# Reading a nanobody's interface with a DUF2187 protein

The surface this nanobody covers is built from β-strands bearing several hydrophobic side chains, bordered by polar loops and an acidic stretch of helix. It belongs to a DUF2187 domain-containing protein from Bacillota.

Target sequence: MAKKARKAKIGDHILFLRKDQTFLGIVEIVRDNSVIVEISKEAAKELGYETNKTVVKHFNYVVIKDIATA

Starting nanobody: QVQLVESGGGLVQAGGSLRLSCAASGSTSSINIMGWYRQAPGKQRELVAAILNSGRTAYGDFVKGRFTISRGNAKNTVYLQMNSLSVEDTAVYYCAASSLSRGSIYATYWGQGTQVTVSS

Co-folded model of the target and the binder:
């Protein structure tokens, strides 16, 4: 059934697309249509953001539970 | 430089199956993640599936178990097996390859895309 897709939970690692690049984020807040994620300072600079947080809609990310960390 | 070549797209009836292939060439030793994205006309590009070097996978919400990403014997090839296709799956499907360093992904390479069209 098409309704069993995984939504991210607080603390999940996700991959999302922004400006034709794939970024890693850590979920801090889950909203009805999106998540608020923390990204690295390096990613924020690449995106031109003043903060290390951004909003990602649920259809625009995948959850990766077994991602290698640095 | 990484170059990605997709194949396997085409026209298929609803309920049918397709298998997409993507081969990466060039400077591929730094690729940590390969995956598939899709974009329908008038829609935003969305993540379909990703596979890490470890073999772990992740899928977009809409996949619902219908698609399976896998890696070929050559580590630079990935496949997307798409079953139970519906007209809502009609889109251009793009292969993507990404490098990962220190919790961030900075270099993503894209294929030219392959059209998948599902007729009812």
């Amino acid at each position: 059934m098409a309704k069993k897709a995984r939504k991210a939970k607080i603390g999940d690692h996700i991959l999302f697309l922004r400006k034709d690049q794939t970024f890693l984020g850590i979920v801090e807040i889950v909203r009805d249509n999106s998540v608020i994620v923390e990204i690295s300072k390096e990613a924020a600079k690449e995106l031109g953001y003043e903060t290390n947080k951004t909003v990602v809609k649920h259809f625009n990310y995948v959850v990766i539970k077994d991602i290698a960390t640095a | 430089q990484v170059q990605l070549v997709e194949s396997g797209g085409g026209l298929v009836q609803a309920g049918g199956s397709l298998r997409l292939s993507c081969a990466a060439s060039g400077s591929t030793s730094s690729i940590n993640i390969m995956g598939w994205y899709r974009q329908a006309p008038g829609k935003q590009r969305e993540l379909v599936a990703a596979i890490l070097n470890s073999g772990r996978t992740a899928y977009g919400d809409f996949v619902k178990g219908r698609f399976t990403i896998s890696r070929g014997n050559a580590k630079n090839t990935v496949y997307l097996q798409m079953n139970s296709l519906s007209v809502e799956d009609t889109a251009v499907y793009y292969c993507a390859a990404s490098s990962l360093s220190r919790g961030s992904i900075y270099a993503t390479y894209w294929g030219q895309g392959t059209q998948v069209t599902v007729s009812s």

However believable they seem, all structures and binding effects here are computed, not measured. Numbering runs sequentially along each chain and follows no antibody scheme.

At the outset, binder Ile33, Tyr37 and Trp110 cover target Leu15 and Leu17, while binder Leu47, Leu52 and Ala58 cover target Val62 and Ile64. Each step edits the reference, meaning the best design so far, and is judged against it.

## Step 1: I105Y/T108S

What happens when one CDR3 side chain grows and another shrinks?

Prediction: I105Y/T108S is tolerated, without displacing the reference. Binder Ile105 only grazes the target, whereas tyrosine rests against target Gln21 and Glu46, for no net gain. Binder Ser108 retains threonine's hydroxyl and its hydrogen bonds to target Thr22.

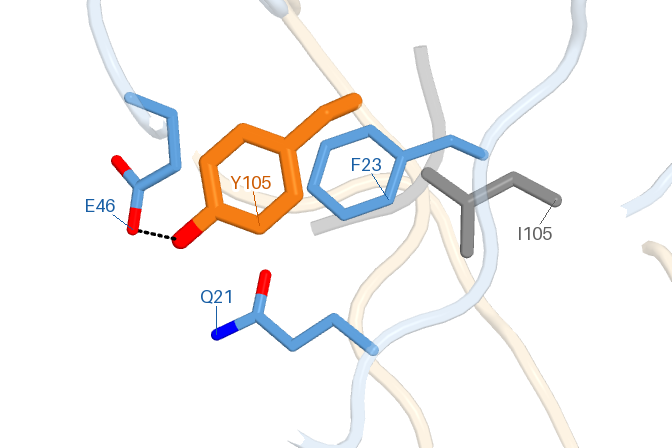
I105Y, with the old binder superposed on the new pose, shows the old side chain in gray, the new in orange, and target Gln21, Phe23 and Glu46 in blue. Dashes in these pictures mark polar contacts in a single prediction; a bond that most other predictions lack is treated as absent in the text.

## Step 2: R56N

Does the charge at this CDR2 position matter?

Prediction: R56N leaves computed binding about level, and the reference stands. Binder Arg56 forms a salt bridge with target Asp66. Asparagine instead hydrogen-bonds to the backbone of target Lys65 and Asp66, apparently an even trade.

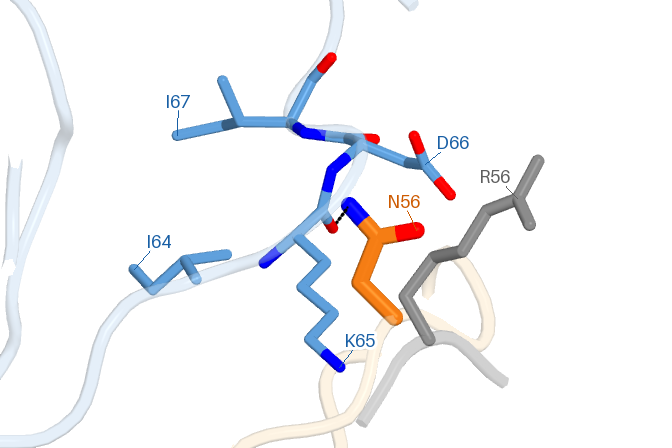
R56N is shown beside target Lys65 and Asp66.

## Step 3: S54N/A58Y

How does CDR2 respond to larger side chains?

Prediction: S54N/A58Y underperforms in silico and is dropped. Binder Ser54 hardly reaches target Asp66, but binder Ala58 sits against target Val62 and Ile64. The variant cannot be placed reliably, so crowding by the tyrosine ring is only an inference.

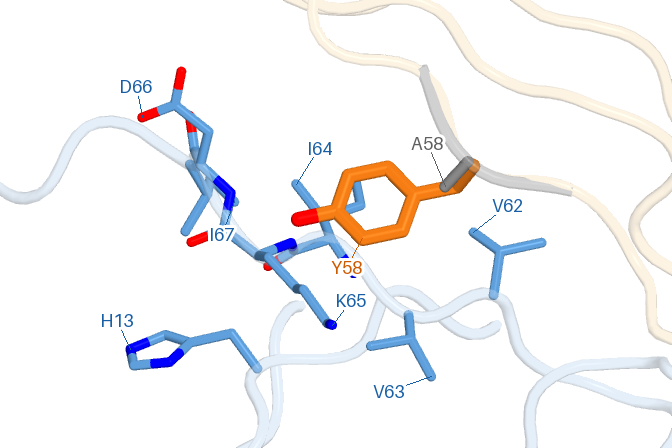
A58Y is overlaid on the earlier pose, near target Val62 and Ile64.

## Step 4: T108N

What if an amide replaces the hydroxyl at binder position 108?

Prediction: with T108N, computed binding goes up sharply, giving a new reference. Threonine directs its hydrogen bonds at target Thr22 alone. Asparagine, whose polar group reaches farther, links Thr22 with the backbone of target Asp20.

Nearby, binder Ser104 trades its bond to target Ser40 for backbone pairing with target Leu24, and the backbone of binder Gly103 takes over Ser40. This single edit seems to seat the whole loop better.

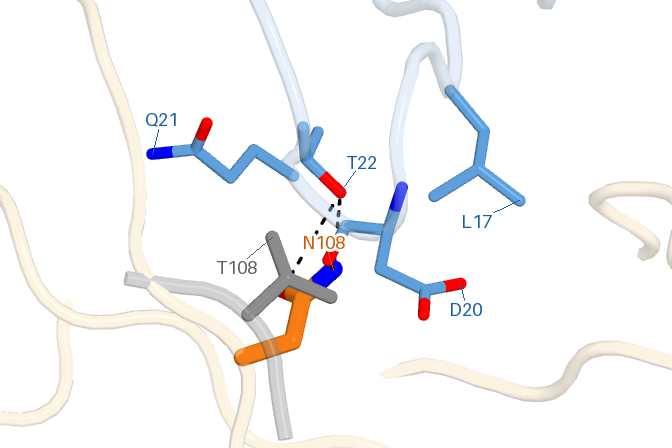
T108N appears with target Asp20, Gln21 and Thr22.

## Step 5: S98Y

What does an aromatic ring do near the start of CDR3?

Prediction: S98Y makes the design far less likely to bind, by the model, and is discarded. Binder Ser98 just brushes target Thr22, and the variant finds no dependable pose. Light contact need not mean spare room: tyrosine may crowd the interface or distort the loop.

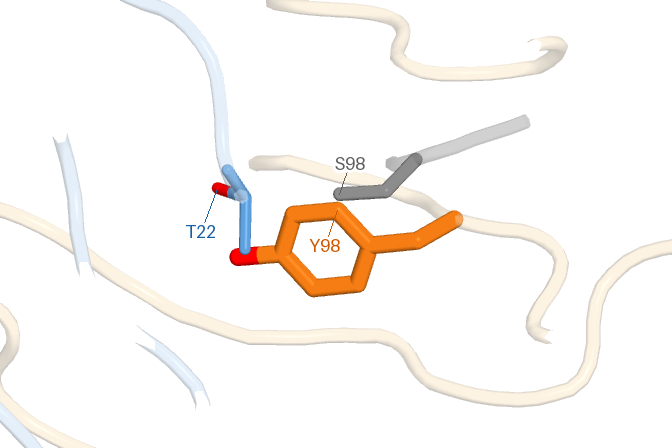
S98Y is drawn with target Thr22.

## Step 6: Y106D

What follows from exchanging a ring for a carboxylate?

Prediction: Y106D is severely damaging, so the reference stays. Binder Tyr106 lies against target Thr22 and pairs with its backbone. The variant has no trustworthy pose; aspartate plausibly removes packing surface and puts a charge where water has poor access.

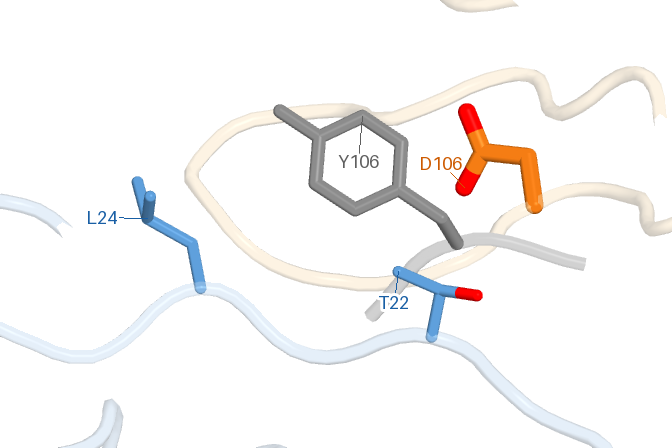
Y106D is overlaid on the earlier pose, beside target Thr22 and Leu24.

## Step 7: I33L/A107Y

What comes of reshaping a CDR1 side chain while enlarging one in CDR3?

Prediction: I33L/A107Y is expected to bind more tightly and becomes the reference. Binder Leu33 covers target Leu15, as isoleucine does. Binder Ala107 has no lasting contact, whereas tyrosine leans on target Gln21 and Glu46 and hydrogen-bonds to the latter.

Binder Tyr106 also gains target Leu15, and binder Asn108 and Trp110 add hydrogen bonds, although binder Arg102 loses its salt bridge to Glu46. The new ring is a tempting explanation, but the edits arrive together.

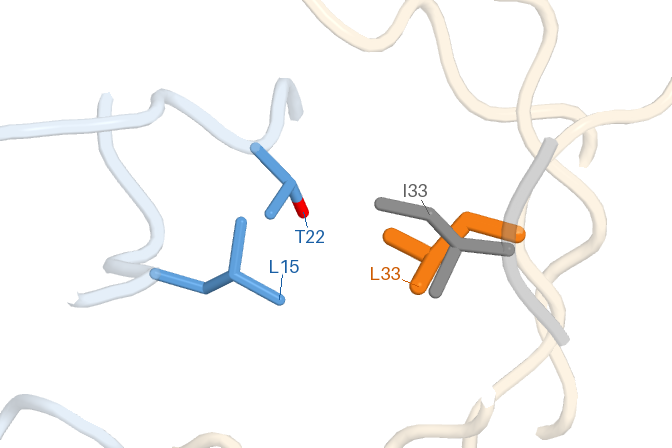
I33L is shown with target Leu15 and Thr22.

## Step 8: A58K/Y59F

How do an added charge and a removed hydroxyl affect CDR2?

Prediction: computed binding falls steeply with A58K/Y59F, and neither edit is kept. Binder Tyr59 only skims target Val62 and Val63, while binder Ala58 faces hydrophobic side chains. No convincing pose emerges, but a long, charged lysine seems ill suited to that patch.

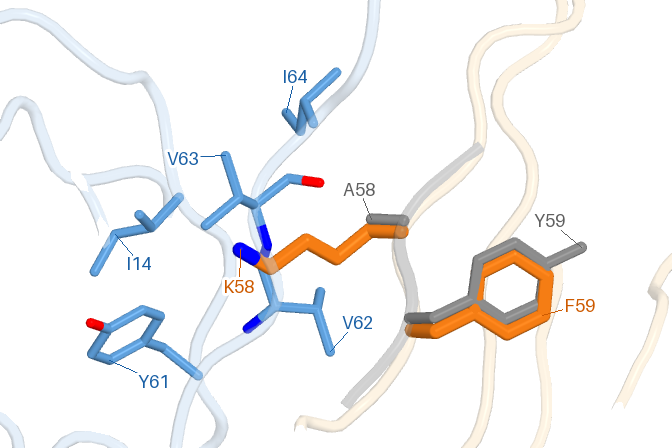
A58K/Y59F is overlaid on the earlier pose, along target Val62, Val63 and Ile64.

## Step 9: A58E/R102E

And what about negative charge, in two loops at once?

Prediction: A58E/R102E greatly underperforms in silico and is set aside. Glutamate replaces a methyl group facing target Val62 and Ile64, and also an arginine lying against target Glu42. Charge burial and repulsion are both possible, though without a reliable pose neither is established.

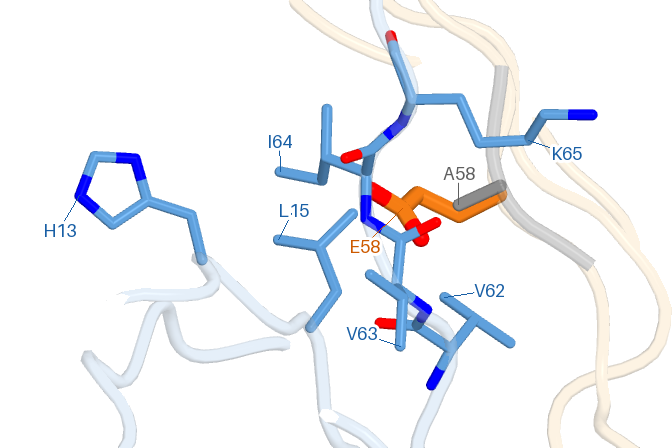
A58E is overlaid on the earlier pose, near target Val62 and Ile64.

## Step 10: Y107I

Does it matter whether binder position 107 is aromatic?

Prediction: Y107I is tolerated, though the reference keeps tyrosine. Isoleucine still meets target Gln21 but gives up both the packing and the hydrogen bond with target Glu46. Those Glu46 contacts therefore look dispensable, at least when a sizeable side chain still covers Gln21.

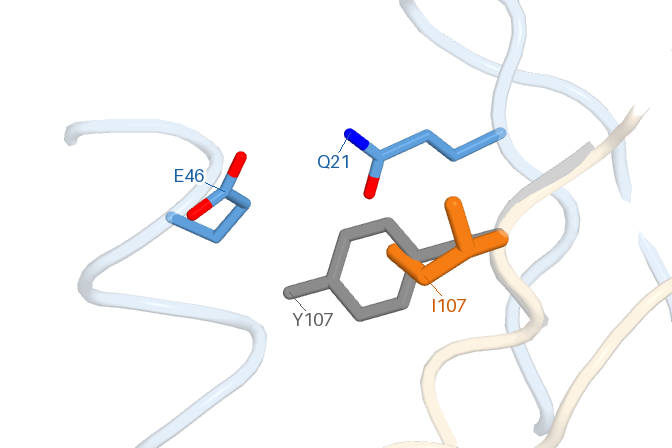
Y107I appears with target Gln21 and Glu46.

## Step 11: G103Y/N108Q

What if a glycine gains a ring and the amide grows by one carbon?

Prediction: G103Y/N108Q is modelled to bind much more weakly and is not adopted. The binder shifts, losing the hydrogen bond from position 103 to target Ser40 and those from position 108 to target Asp20, Gln21 and Thr22. Backbone pairing with target Leu24 also disappears. Either added bulk or an overlong amide could unseat the loop.

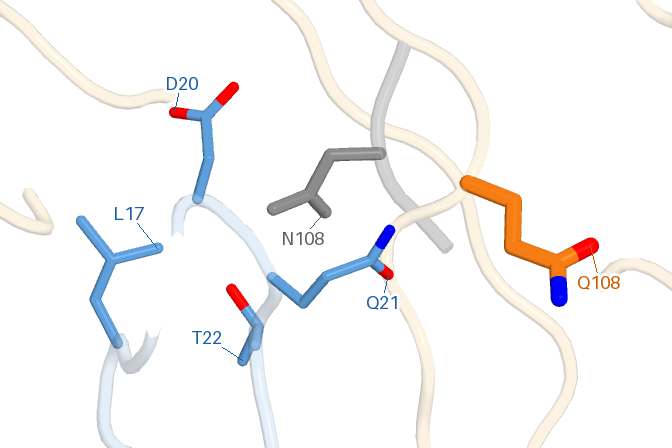
N108Q is drawn beside target Asp20, Gln21 and Thr22.

## Step 12: L52P/S104G

What happens when CDR2 receives a proline and CDR3 a glycine?

Prediction: L52P/S104G outperforms the reference in silico and replaces it. Binder Pro52 keeps leucine's contact with target Ile64. Binder Gly104 gives up serine's packing against target Leu24 but preserves the backbone pairing.

Elsewhere, binder Asp61 and Leu100 gain target Phe59 and Ala70, respectively, while binder Thr57 loses its backbone bond to target Lys65. Proline restricts a backbone and glycine frees it, so the benefit may lie in the shape of either loop.

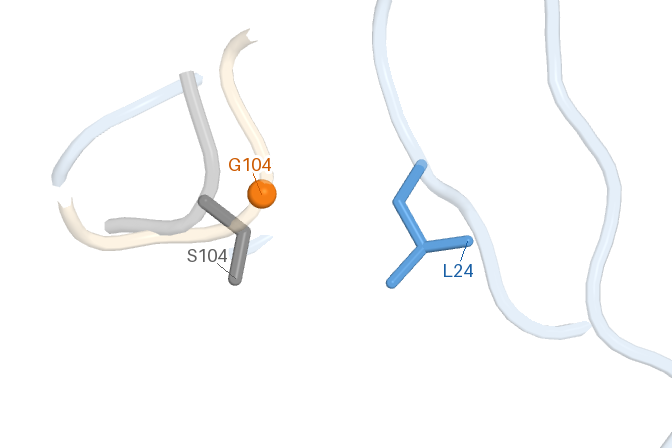
S104G is shown next to target Leu24.

## Step 13: L100V/I105Y

How does tyrosine fare at binder position 105 now, alongside a shorter residue 100?

Prediction: L100V/I105Y is strongly damaging, leaving the reference unchanged. Valine scarcely reaches target Thr69 and Ala70, where leucine rests. Binder Ile105 by now spans target Phe23, Glu42, Ala43 and Glu46; tyrosine loses Glu42 and hydrogen-bonds to Glu46 in place of binder Tyr107. Lost packing at either edited site may outweigh that bond.

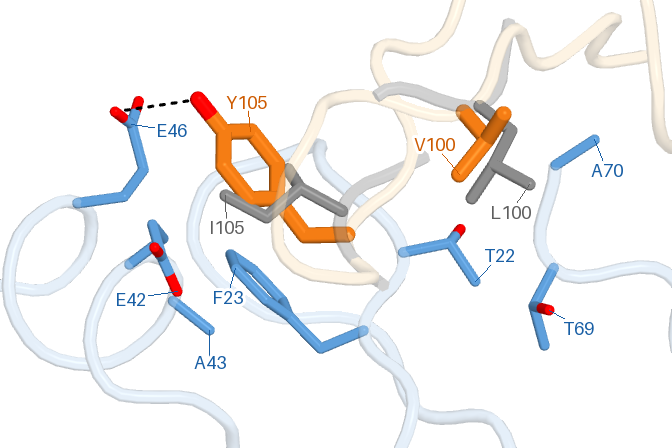
L100V/I105Y appears with target Phe23, Glu46, Thr69 and Ala70.

## Step 14: G103Q/I105A

What if bulk moves from binder position 105 to 103?

Prediction: G103Q/I105A sends computed binding far down and is dropped. Binder Gln103 preserves the backbone bond to target Ser40, but Ala105 retains only target Phe23 and lets go of the helix. Binder Asn108 also loses its bonds to target Asp20 and Gln21, suggesting that the disturbance spreads along the loop.

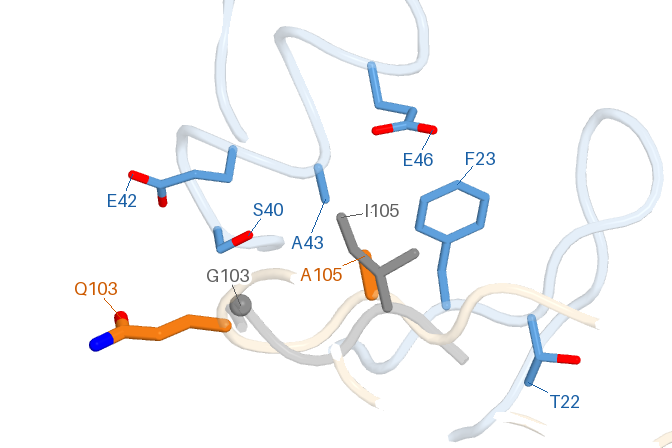
G103Q/I105A is drawn with target Phe23, Ser40, Glu42, Ala43 and Glu46.

## Step 15: I105D

What does aspartate alone do at binder position 105?

Prediction: by the model, I105D is much less likely to bind, so isoleucine stays. The variant cannot be positioned with confidence. Aspartate probably suits neither part of this site, offering little nonpolar surface to target Phe23 and Ala43 while repelling target Glu42 and Glu46.

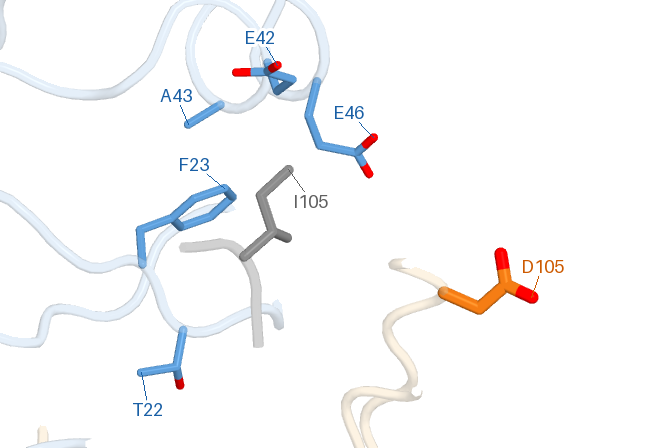
I105D is overlaid on the earlier pose, among target Phe23, Glu42, Ala43 and Glu46.

## Step 16: P52L/Y107A

What happens when two positions return to their starting residues?

Prediction: P52L/Y107A is expected to bind more weakly, and neither reversal is kept. Binder Leu52 still meets target Ile64, and some earlier CDR2 contacts return, but those gained with target Phe59 and Ala70 vanish. Binder Ala107 loses target Glu46 and nearly loses Gln21. Since isoleucine is tolerated there, uncovering Gln21 may matter, though the proline's share cannot be separated.

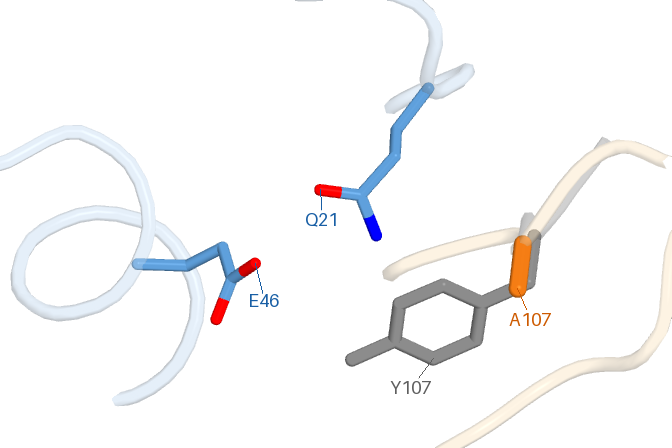
Y107A is shown with target Gln21 and Glu46.

## Step 17: S101R/Y106F

How does CDR3 take an extra charge and one fewer hydroxyl on a ring?

Prediction: computed binding hardly moves with S101R/Y106F, and the reference holds. Binder Ser101 only grazes target Ala70, and arginine finds no stable partner. Binder Phe106 keeps tyrosine's contacts with target Leu15 and Thr22 and adds target Ile67. Set beside Y106D, this suggests that the ring matters more than its hydroxyl.

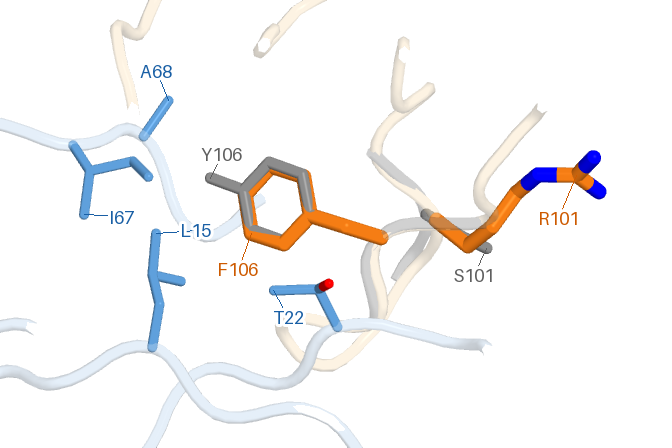
S101R/Y106F appears with target Leu15, Thr22, Ile67 and Ala68.

## Step 18: I105Y/N108T

What if binder Tyr105 is paired with the original threonine at 108?

Prediction: I105Y/N108T underperforms by a wide margin in silico and is discarded. The pose moves, and binder Tyr105 picks up target Gln21 while leaving Glu42. Binder Thr108 bonds to target Gln21 and Thr22 but misses the backbone of Asp20. That fits asparagine's advantage in step 4, although tyrosine may contribute to the loss.

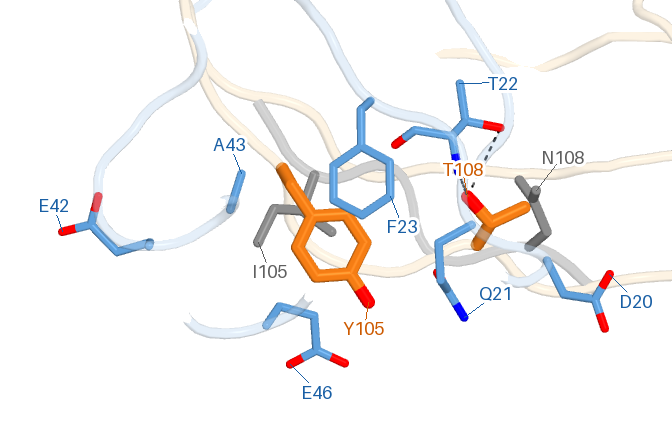
I105Y/N108T is drawn with target Asp20, Gln21, Thr22, Phe23 and Glu46.

## Step 19: L100F/G104A

What do a ring at binder position 100 and a methyl group at 104 bring?

Prediction: computed binding goes down with L100F/G104A, so the reference remains. Binder Phe100 holds target Thr69 but loses Ala70. Binder Ala104 keeps the backbone bond to target Leu24 and even adds packing. The contacts do not settle which edit is responsible.

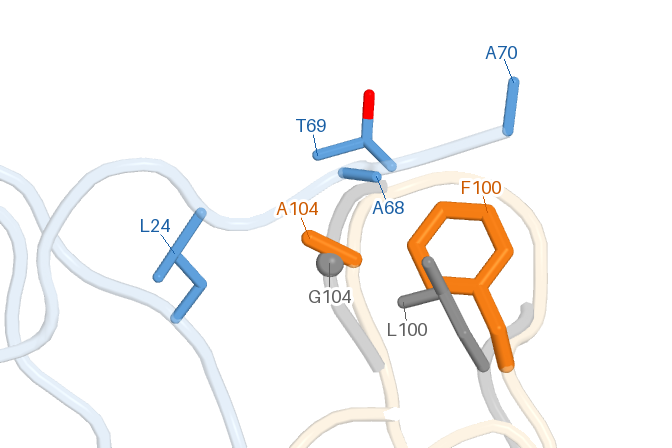
L100F/G104A is shown with target Leu24, Thr69 and Ala70.

## The design carrying I33L/L52P/S104G/A107Y/T108N

The best design overall is the reference from step 12, which also carries the edits of steps 4 and 7. It is predicted to bind far more tightly than the starting nanobody, and its interface is modelled with confidence.

Final sequence: QVQLVESGGGLVQAGGSLRLSCAASGSTSSINLMGWYRQAPGKQRELVAAIPNSGRTAYGDFVKGRFTISRGNAKNTVYLQMNSLSVEDTAVYYCAASSLSRGGIYYNYWGQGTQVTVSS

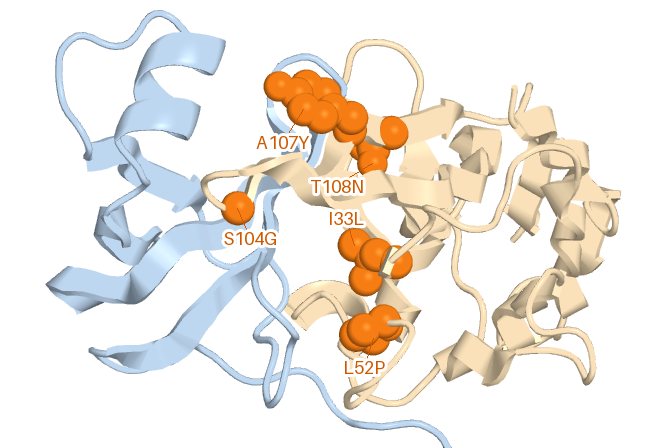
The final complex shows the target in pale blue and the binder in pale orange, with side chains that differ from the start as orange spheres.

## What does this target want from a binder?

The predictions favor a CDR3 that pairs its backbone with target Thr22 and Leu24, through binder positions 104 and 106. The clearest side-chain preference is asparagine at binder 108, which reaches the backbone of target Asp20. They also favor isoleucine at binder 105 between target Phe23 and the helix, an aromatic ring at 106 over target Leu15 and Thr22, and tyrosine or isoleucine at 107 against target Gln21.

Support for binder Leu33, Pro52, Leu100, Gly103 and Gly104 is less direct, because it comes from paired edits. The same holds for the small Ala58 against target Val62 and Ile64, although every variant with a bulky or charged residue there fares worse.

The predictions argue against aspartate at binder 105 or 106 and against tyrosine at 98. They are more forgiving of a lost salt bridge at binder 56 or a lost hydroxyl at 106 or 107. Overall, they favor close nonpolar packing around well-placed backbone hydrogen bonds.